# Editing a nanobody against a DUF1450 domain-containing protein

Target, a DUF1450 domain-containing protein from Chloroflexota: MPKNSHKVKLALKYCGSCNPHVDLTRIARHLTKVAEARGDFQLVPLPEDGIDVVVILCGCPRACGNKAEVRARAGQSLLTAGESVNGRHVPEAHLPSTVEQELIKILDS

Starting nanobody (VHH): QVQLQESGGGLVQPGGSLRLSCAASGSTSNIDSMGWYRQPPGKQREWVATIFFEGLILYADSVKGRFAISRDNAKNTVYLQMNDLKPEDTAVYYCNAEADDENSWGQGTQVTVSS

Predicted structure:
Amino acid sequence: MPKNSHKVKLALKYCGSCNPHVDLTRIARHLTKVAEARGDFQLVPLPEDGIDVVVILCGCPRACGNKAEVRARAGQSLLTAGESVNGRHVPEAHLPSTVEQELIKILDS
Amino acid sequence: QVQLQESGGGLVQPGGSLRLSCAASGSTSNIDSMGWYRQPPGKQREWVATIFFEGLILYADSVKGRFAISRDNAKNTVYLQMNDLKPEDTAVYYCNAEADDENSWGQGTQVTVSS
């Protein structure tokens, strides 16, 4: 994605899970820090236009927020559901860094 | 299914302050975030601020440091404190609520910053 006029827009979508297995706040705060440090993307709310990536934050493996309507809001999506990122098992302590690594792969492609 | 009611708009001089309120009613248990957008005269709607009920707060660069979004802990009501208002802040301000995969919008409240 070229950076000449706009930063990459990244939206967060929290799932409405009643029993989260992981701390989603740690992931969201980490991405805020990464955005501030890198400067090549910004966090925006889901109703915003022109979203490049949506990160779907689900606290449990059911991933109730991983709906086609949510994925369609962006050019690409990244799912974290419980202790997994895009279907791969990731221990909770590594979720923030793993989500960051997957995001960087999207940004560099 | 979520009903949103904005209030607090009005006419204010440059440098002044206003506080907008947005009360959510109806099927509010699944609201993930609430926020404010604005549409200046003759321009497209633009994002202003969002509060995720999980706790994260985001601001558009144009209002950062001047506007503050907050939520009443006991209610589904959010506020936008607008300080150091400028003529370019003139717009209809819309409340938004994201619930599950649906968006709800209020009817808007006019903010006019003019000497």

The site on the target included strand residues Leu12 to Tyr14 and Gln42 to Val44, the loops following them, and a helix face bearing Thr25, Ala28, Arg29 and Thr32. Its nonpolar surfaces were accompanied by charged residues, among them Lys7, Lys13, Lys67 and Glu69. Numbering runs sequentially along each chain and follows no antibody scheme.

All structures and binding effects described here were computed, not measured in a laboratory. Each round made an edit to the incumbent, the best binder up to that point.

## Round 1: p.Leu58Tyr

When p.Leu58Tyr was modeled, the complex was greatly destabilized, and the starting design remained the incumbent. In CDR2, Leu58 had rested against target Leu43 and Val44. The larger, more polar tyrosine may have fitted this aliphatic patch poorly, but the variant could not be placed reliably, leaving the cause uncertain.

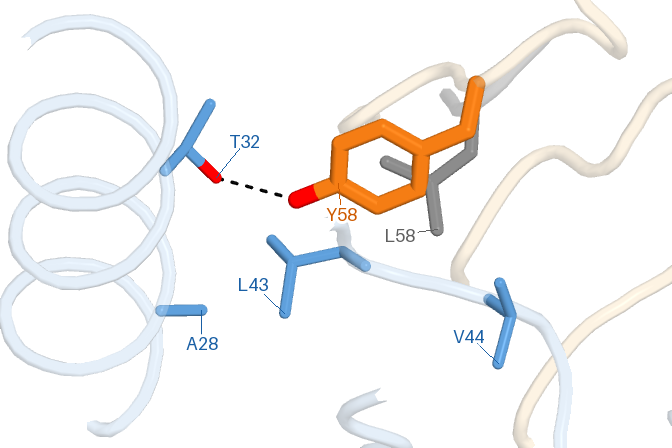
The p.Leu58Tyr edit, with the old side chain gray, the new one orange, and target Ala28, Thr32, Leu43 and Val44 blue. In every panel, a dashed line is a polar contact in that particular model; some don't hold up in repeat predictions, and the text doesn't count them.

## Round 2: p.Asn30Gly

The binder bearing p.Asn30Gly was predicted to engage the target about as tightly as the incumbent, and was set aside. Neither residue made a lasting contact from this CDR1 position. Elsewhere, binder Glu54 and Ala99 gained backbone hydrogen bonds to target Thr25 and Lys13, respectively, while binder Asn103 left target Pro47.

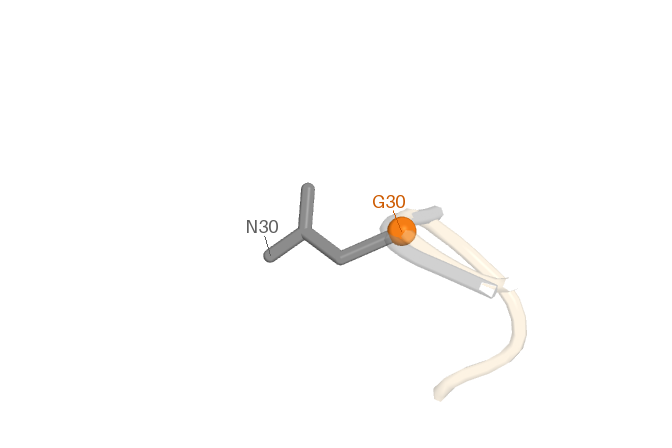
The p.Asn30Gly edit, with no target residue near enough to draw.

## Round 3: p.Glu54Asp

The predicted effect of p.Glu54Asp on affinity was beneficial, and the variant became the incumbent. In CDR2, Glu54 had simply leaned on target Tyr14, whereas Asp54 lay against both Tyr14 and Thr25 and hydrogen-bonded to them. Removing a methylene probably placed the carboxylate better for their hydroxyl groups.

Binder Phe53 also reached target Tyr14. The gain came despite lost contacts between binder Tyr37, Phe52 and Asp100 and target Pro47, Leu12 and Lys13, respectively.

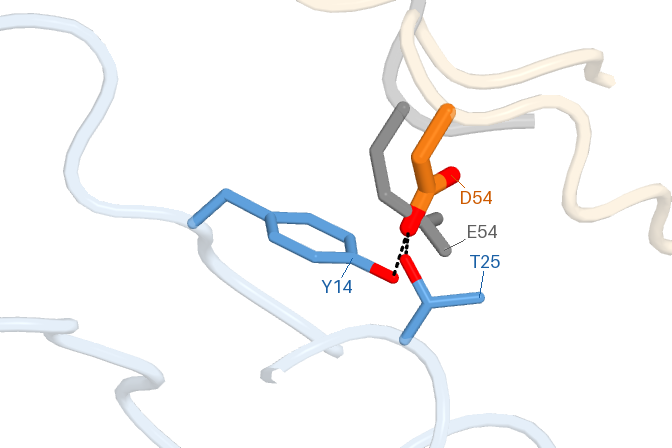
The p.Glu54Asp edit beside target Tyr14 and Thr25.

## Round 4: p.Phe52Met

Had p.Phe52Met been adopted, the target would have been held more weakly, according to the prediction. The CDR2 phenylalanine had lain against target Tyr14, but methionine only grazed target Leu12, suggesting that a flexible chain could not replace the ring. Binder Asp54 also lost its packing against target Thr25, and binder Glu98 its salt bridge to target Lys13.

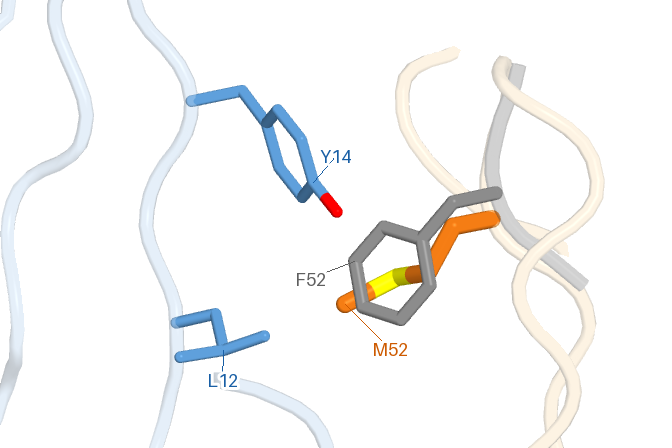
The p.Phe52Met edit beside target Leu12 and Tyr14.

## Round 5: p.Thr28Val

When p.Thr28Val was modeled, the complex was essentially unaffected, and the incumbent stood. Exchanging a hydroxyl for a methyl probably mattered little because neither residue engaged the target steadily from this part of CDR1.

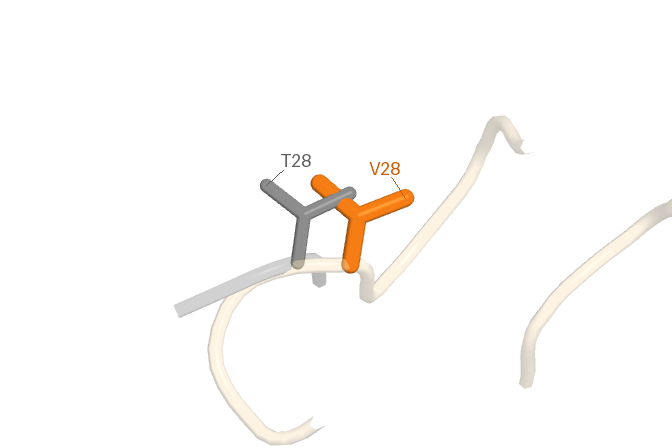
The p.Thr28Val edit, with no target residue within drawing range.

## Round 6: p.Gly55Tyr

The binder bearing p.Gly55Tyr was predicted to engage the target less tightly than the incumbent, and was dropped. For all its bulk, tyrosine at this CDR2 position only brushed target Arg29, as glycine had. A new backbone hydrogen bond between binder Asp54 and that arginine did not rescue the variant.

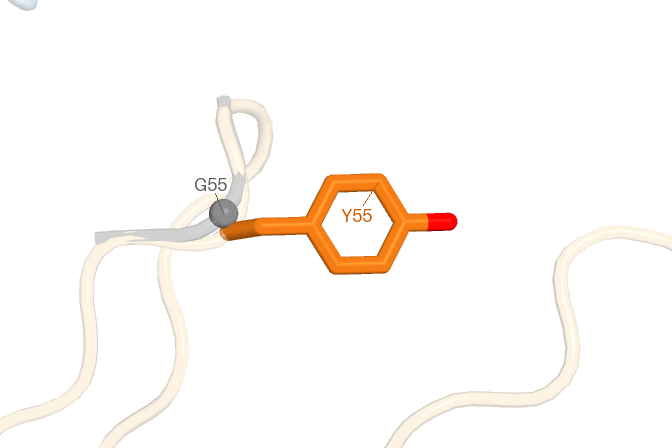
The p.Gly55Tyr edit, with no target residue close enough to show.

## Round 7: p.Gly55Leu

The computed effect of p.Gly55Leu on affinity was detrimental, so glycine stayed. Leucine found no lasting partner, although binder Tyr37 regained target Pro47. The contacts explained neither result at position 55; possibly CDR2 needed a backbone conformation that glycine adopts more easily.

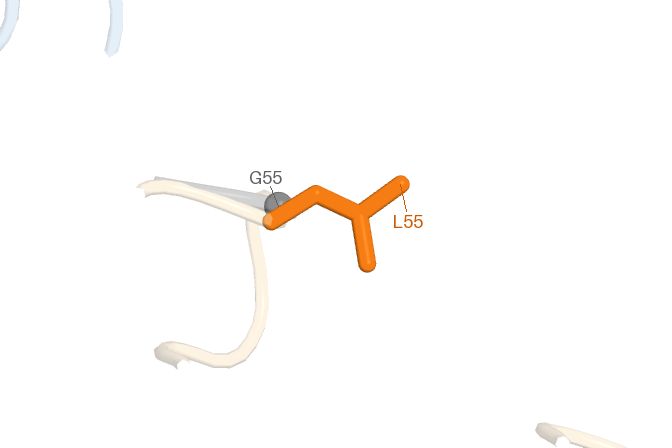
The p.Gly55Leu edit, with no target residue near enough to draw.

## Round 8: p.Asp32Leu

With p.Asp32Leu adopted, the target was expected to be held more tightly, and the edit joined p.Glu54Asp in the incumbent. In CDR1, Asp32 had originally formed a salt bridge with target Lys13, but by now only skimmed Lys13 and Gly16. Leucine settled against target Gly16, whose exposed backbone may have suited a nonpolar neighbor better than a poorly paired charge. Binder Tyr37 and Asp101 also gained packing against target Pro47 and Lys67, respectively.

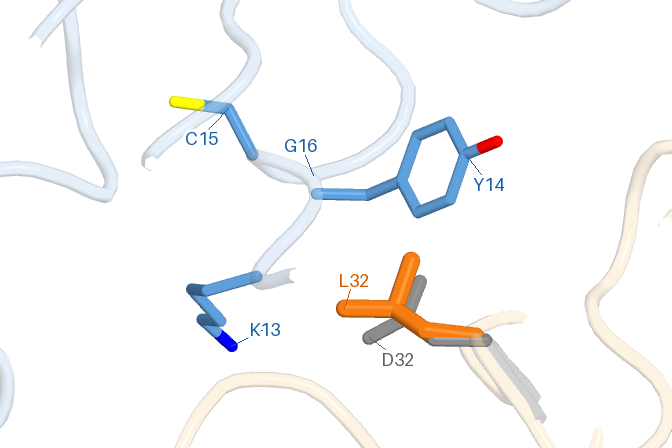
The p.Asp32Leu edit beside target Lys13, Tyr14, Cys15 and Gly16.

## Round 9: p.Phe52Tyr

Modeling p.Phe52Tyr left the complex about as stable as before, and phenylalanine was retained. Tyrosine preserved the contact with target Tyr14 that methionine had lost, suggesting that the aromatic ring mattered and the added hydroxyl was merely tolerated.

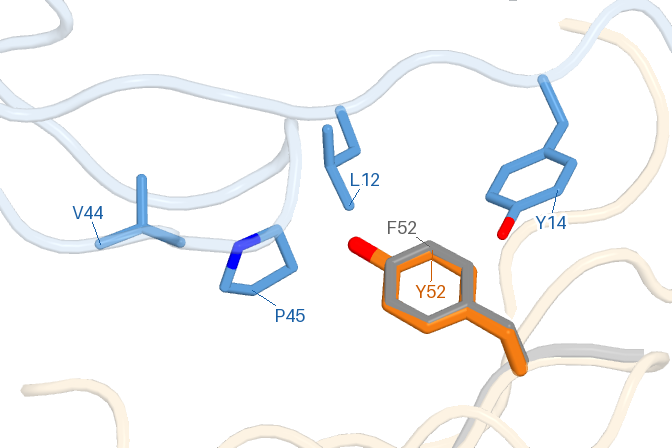
The p.Phe52Tyr edit among target Leu12, Tyr14, Val44 and Pro45.

## Round 10: p.Ala99Leu

The binder bearing p.Ala99Leu was predicted to engage the target more tightly than the incumbent, and replaced it. In CDR3, Ala99 had lacked a steady contact, whereas Leu99 made a backbone hydrogen bond to target Lys13. Binder Phe52 reached target Pro45, and binder Asn96 and Glu98 reached target Pro47, although binder Asp101 lost a salt bridge to target Lys13.

Alanine had made the same backbone bond in round 2 without net benefit, so leucine may have acted indirectly, by settling the loop.

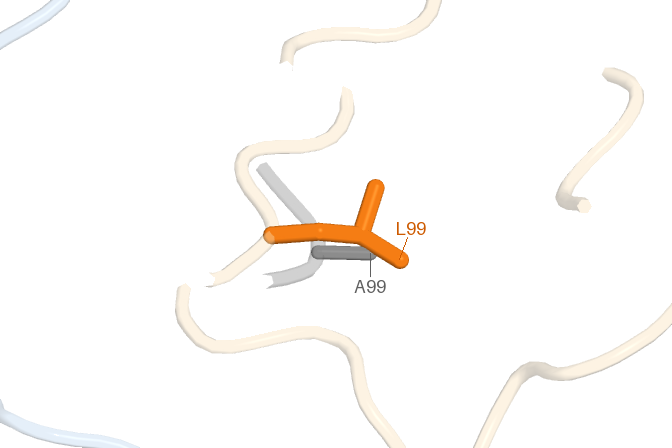
The p.Ala99Leu edit, with no target residue within drawing range.

## Round 11: p.Ser33Ala

No appreciable effect on affinity was expected from p.Ser33Ala, which was not kept. Neither side chain had a steady target partner at this CDR1 position. Binder Leu32 made firmer contact with target Gly16, while binder Phe52 slipped from target Pro45.

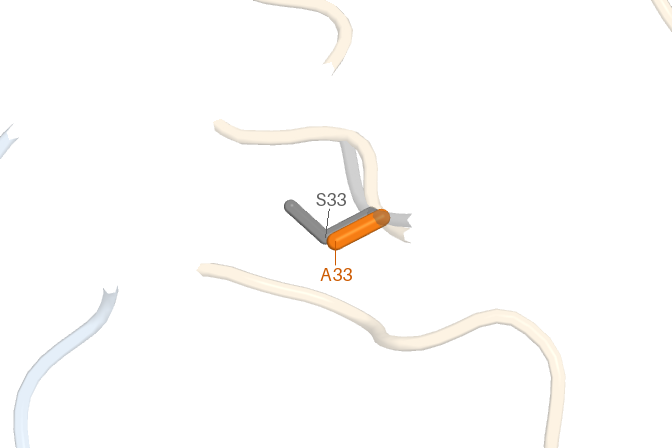
The p.Ser33Ala edit, with no target residue close enough to show.

## Round 12: p.Asn103Phe

Had p.Asn103Phe been adopted, the predicted hold on the target would have been about equally tight. In CDR3, Asn103 had touched target Pro47, and phenylalanine extended that contact to target Leu46 and Arg73. Binder Glu98 lost its own contact with the proline, however, perhaps offsetting the added surface.

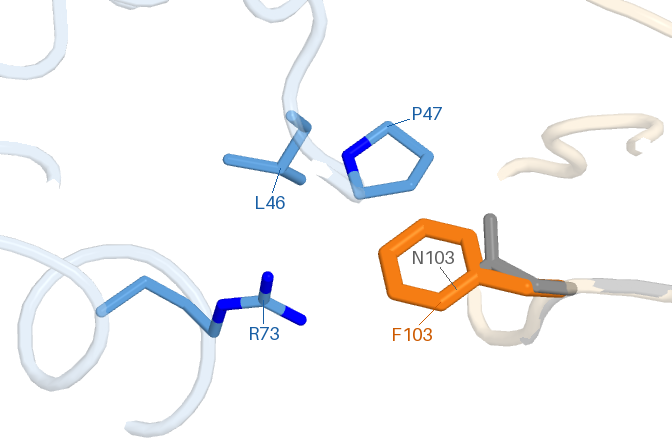
The p.Asn103Phe edit beside target Leu46, Pro47 and Arg73.

## Round 13: p.Leu56Tyr

When p.Leu56Tyr was modeled, the complex was severely destabilized, and the edit was rejected. In CDR2, Leu56 had rested on Arg29 of the target helix. Tyrosine kept that contact, lay against target Ala28, and hydrogen-bonded to the Ala28 backbone and target Thr32. Yet binder Asp54 lost its packing against target Thr25. The ring may have displaced CDR2, though the contacts hardly explained so large a penalty.

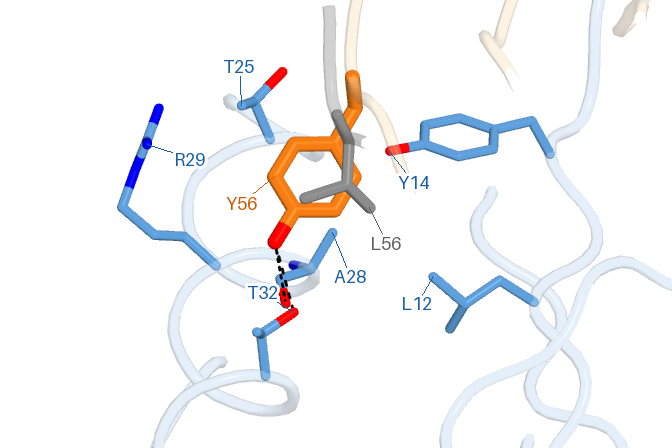
The p.Leu56Tyr edit among target Leu12, Tyr14, Thr25, Ala28, Arg29 and Thr32.

## Round 14: p.Leu99Phe

The binder bearing p.Leu99Phe was computed to engage the target about as tightly as the incumbent, so leucine stayed. The backbone hydrogen bond to target Lys13 persisted, and binder Asp100 gained a hydrogen bond to the backbone of target Ser17. Either bulky nonpolar residue apparently supported CDR3 similarly.

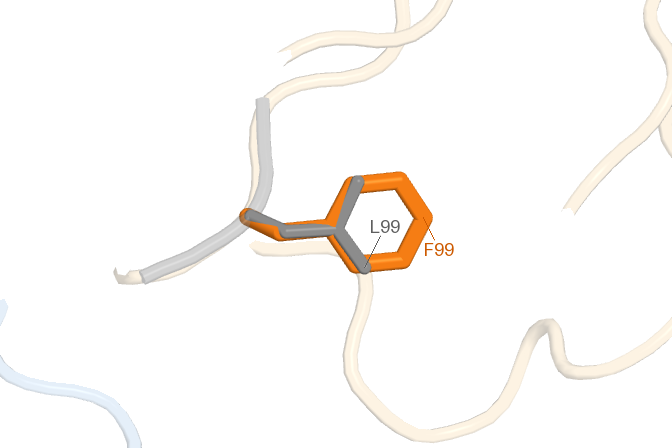
The p.Leu99Phe edit, with no target residue near enough to draw.

## Round 15: p.Phe52Leu

The predicted effect of p.Phe52Leu on affinity was strongly detrimental, and the incumbent stood. Phenylalanine had spanned target Tyr14 and Pro45, but leucine reached only Tyr14. Binder Leu56 shifted from target Arg29 to Ala28, and binder Asn96 left target Pro47. Together with the methionine and tyrosine results, this suggested a need for a flat aromatic face beyond hydrophobicity alone.

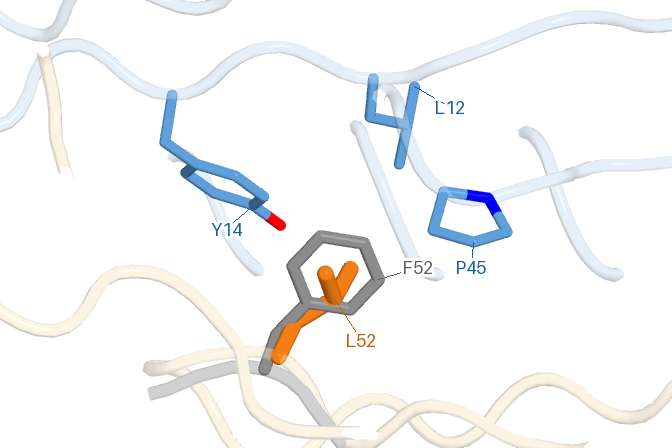
The p.Phe52Leu edit beside target Leu12, Tyr14 and Pro45.

## Round 16: p.Asn103Glu

Had p.Asn103Glu been adopted, the target would have been held about as tightly in the model. Glutamate kept the contact with target Pro47 and added a salt bridge to target Arg73. The cost of stripping water from the charges may have canceled their attraction.

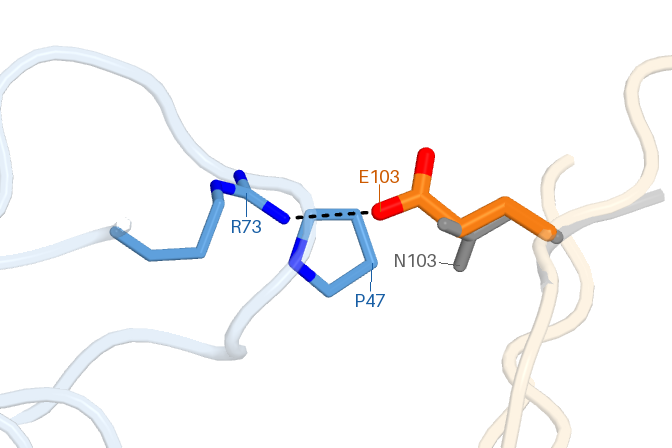
The p.Asn103Glu edit beside target Pro47 and Arg73.

## Round 17: p.Leu32Trp

When p.Leu32Trp was modeled, the complex was greatly destabilized, and leucine was retained. In this incumbent, Leu32 only lightly touched the target from Lys13 to Gly16. Tryptophan pressed against target Tyr14, Cys15 and Gly16, while binder Asp54 lost its packing against Tyr14. The large indole probably disturbed a more valuable arrangement around that tyrosine.

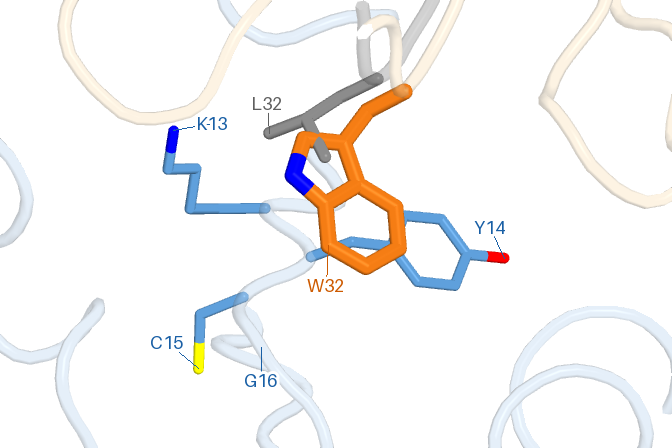
The p.Leu32Trp edit beside target Lys13, Tyr14, Cys15 and Gly16.

## The resulting design and the target's preferences

The best design was p.Asp32Leu + p.Glu54Asp + p.Ala99Leu. It was predicted to bind far better than the starting nanobody, through a confidently modeled interface.

Final sequence: QVQLQESGGGLVQPGGSLRLSCAASGSTSNILSMGWYRQPPGKQREWVATIFFDGLILYADSVKGRFAISRDNAKNTVYLQMNDLKPEDTAVYYCNAELDDENSWGQGTQVTVSS

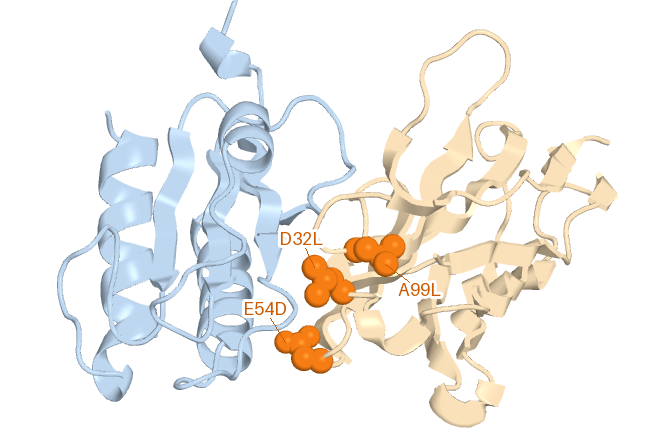
The whole final complex, with the target pale blue, the binder pale orange, and side chains that differ from the start as orange spheres.

In the binder's CDR2, the predictions favored a short carboxylate at 54 for target Tyr14 and Thr25, an aromatic ring at 52 for target Tyr14 and Pro45, and glycine at 55. They preferred leucine to tyrosine at 56, against target Arg29, and at 58, against target Leu43 and Val44. In the other binder loops, they favored a moderately sized nonpolar residue at 32 and leucine or phenylalanine at 99.

Other contacts were never probed by edits. Binder Tyr37, Trp47, Thr50 and Asn96 covered the target segment around Pro45 and Pro47, while binder Asp61, Glu98 and Asp101 paired with target Lys7, Lys13 and Lys67, respectively.

The edits tried at binder positions 28, 30, 33 and 103 offered no predicted gain, even when they added contacts. The predictions argued against removing the ring at 52, replacing Gly55 with a bulky residue, and introducing large aromatic side chains at 32, 56 or 58.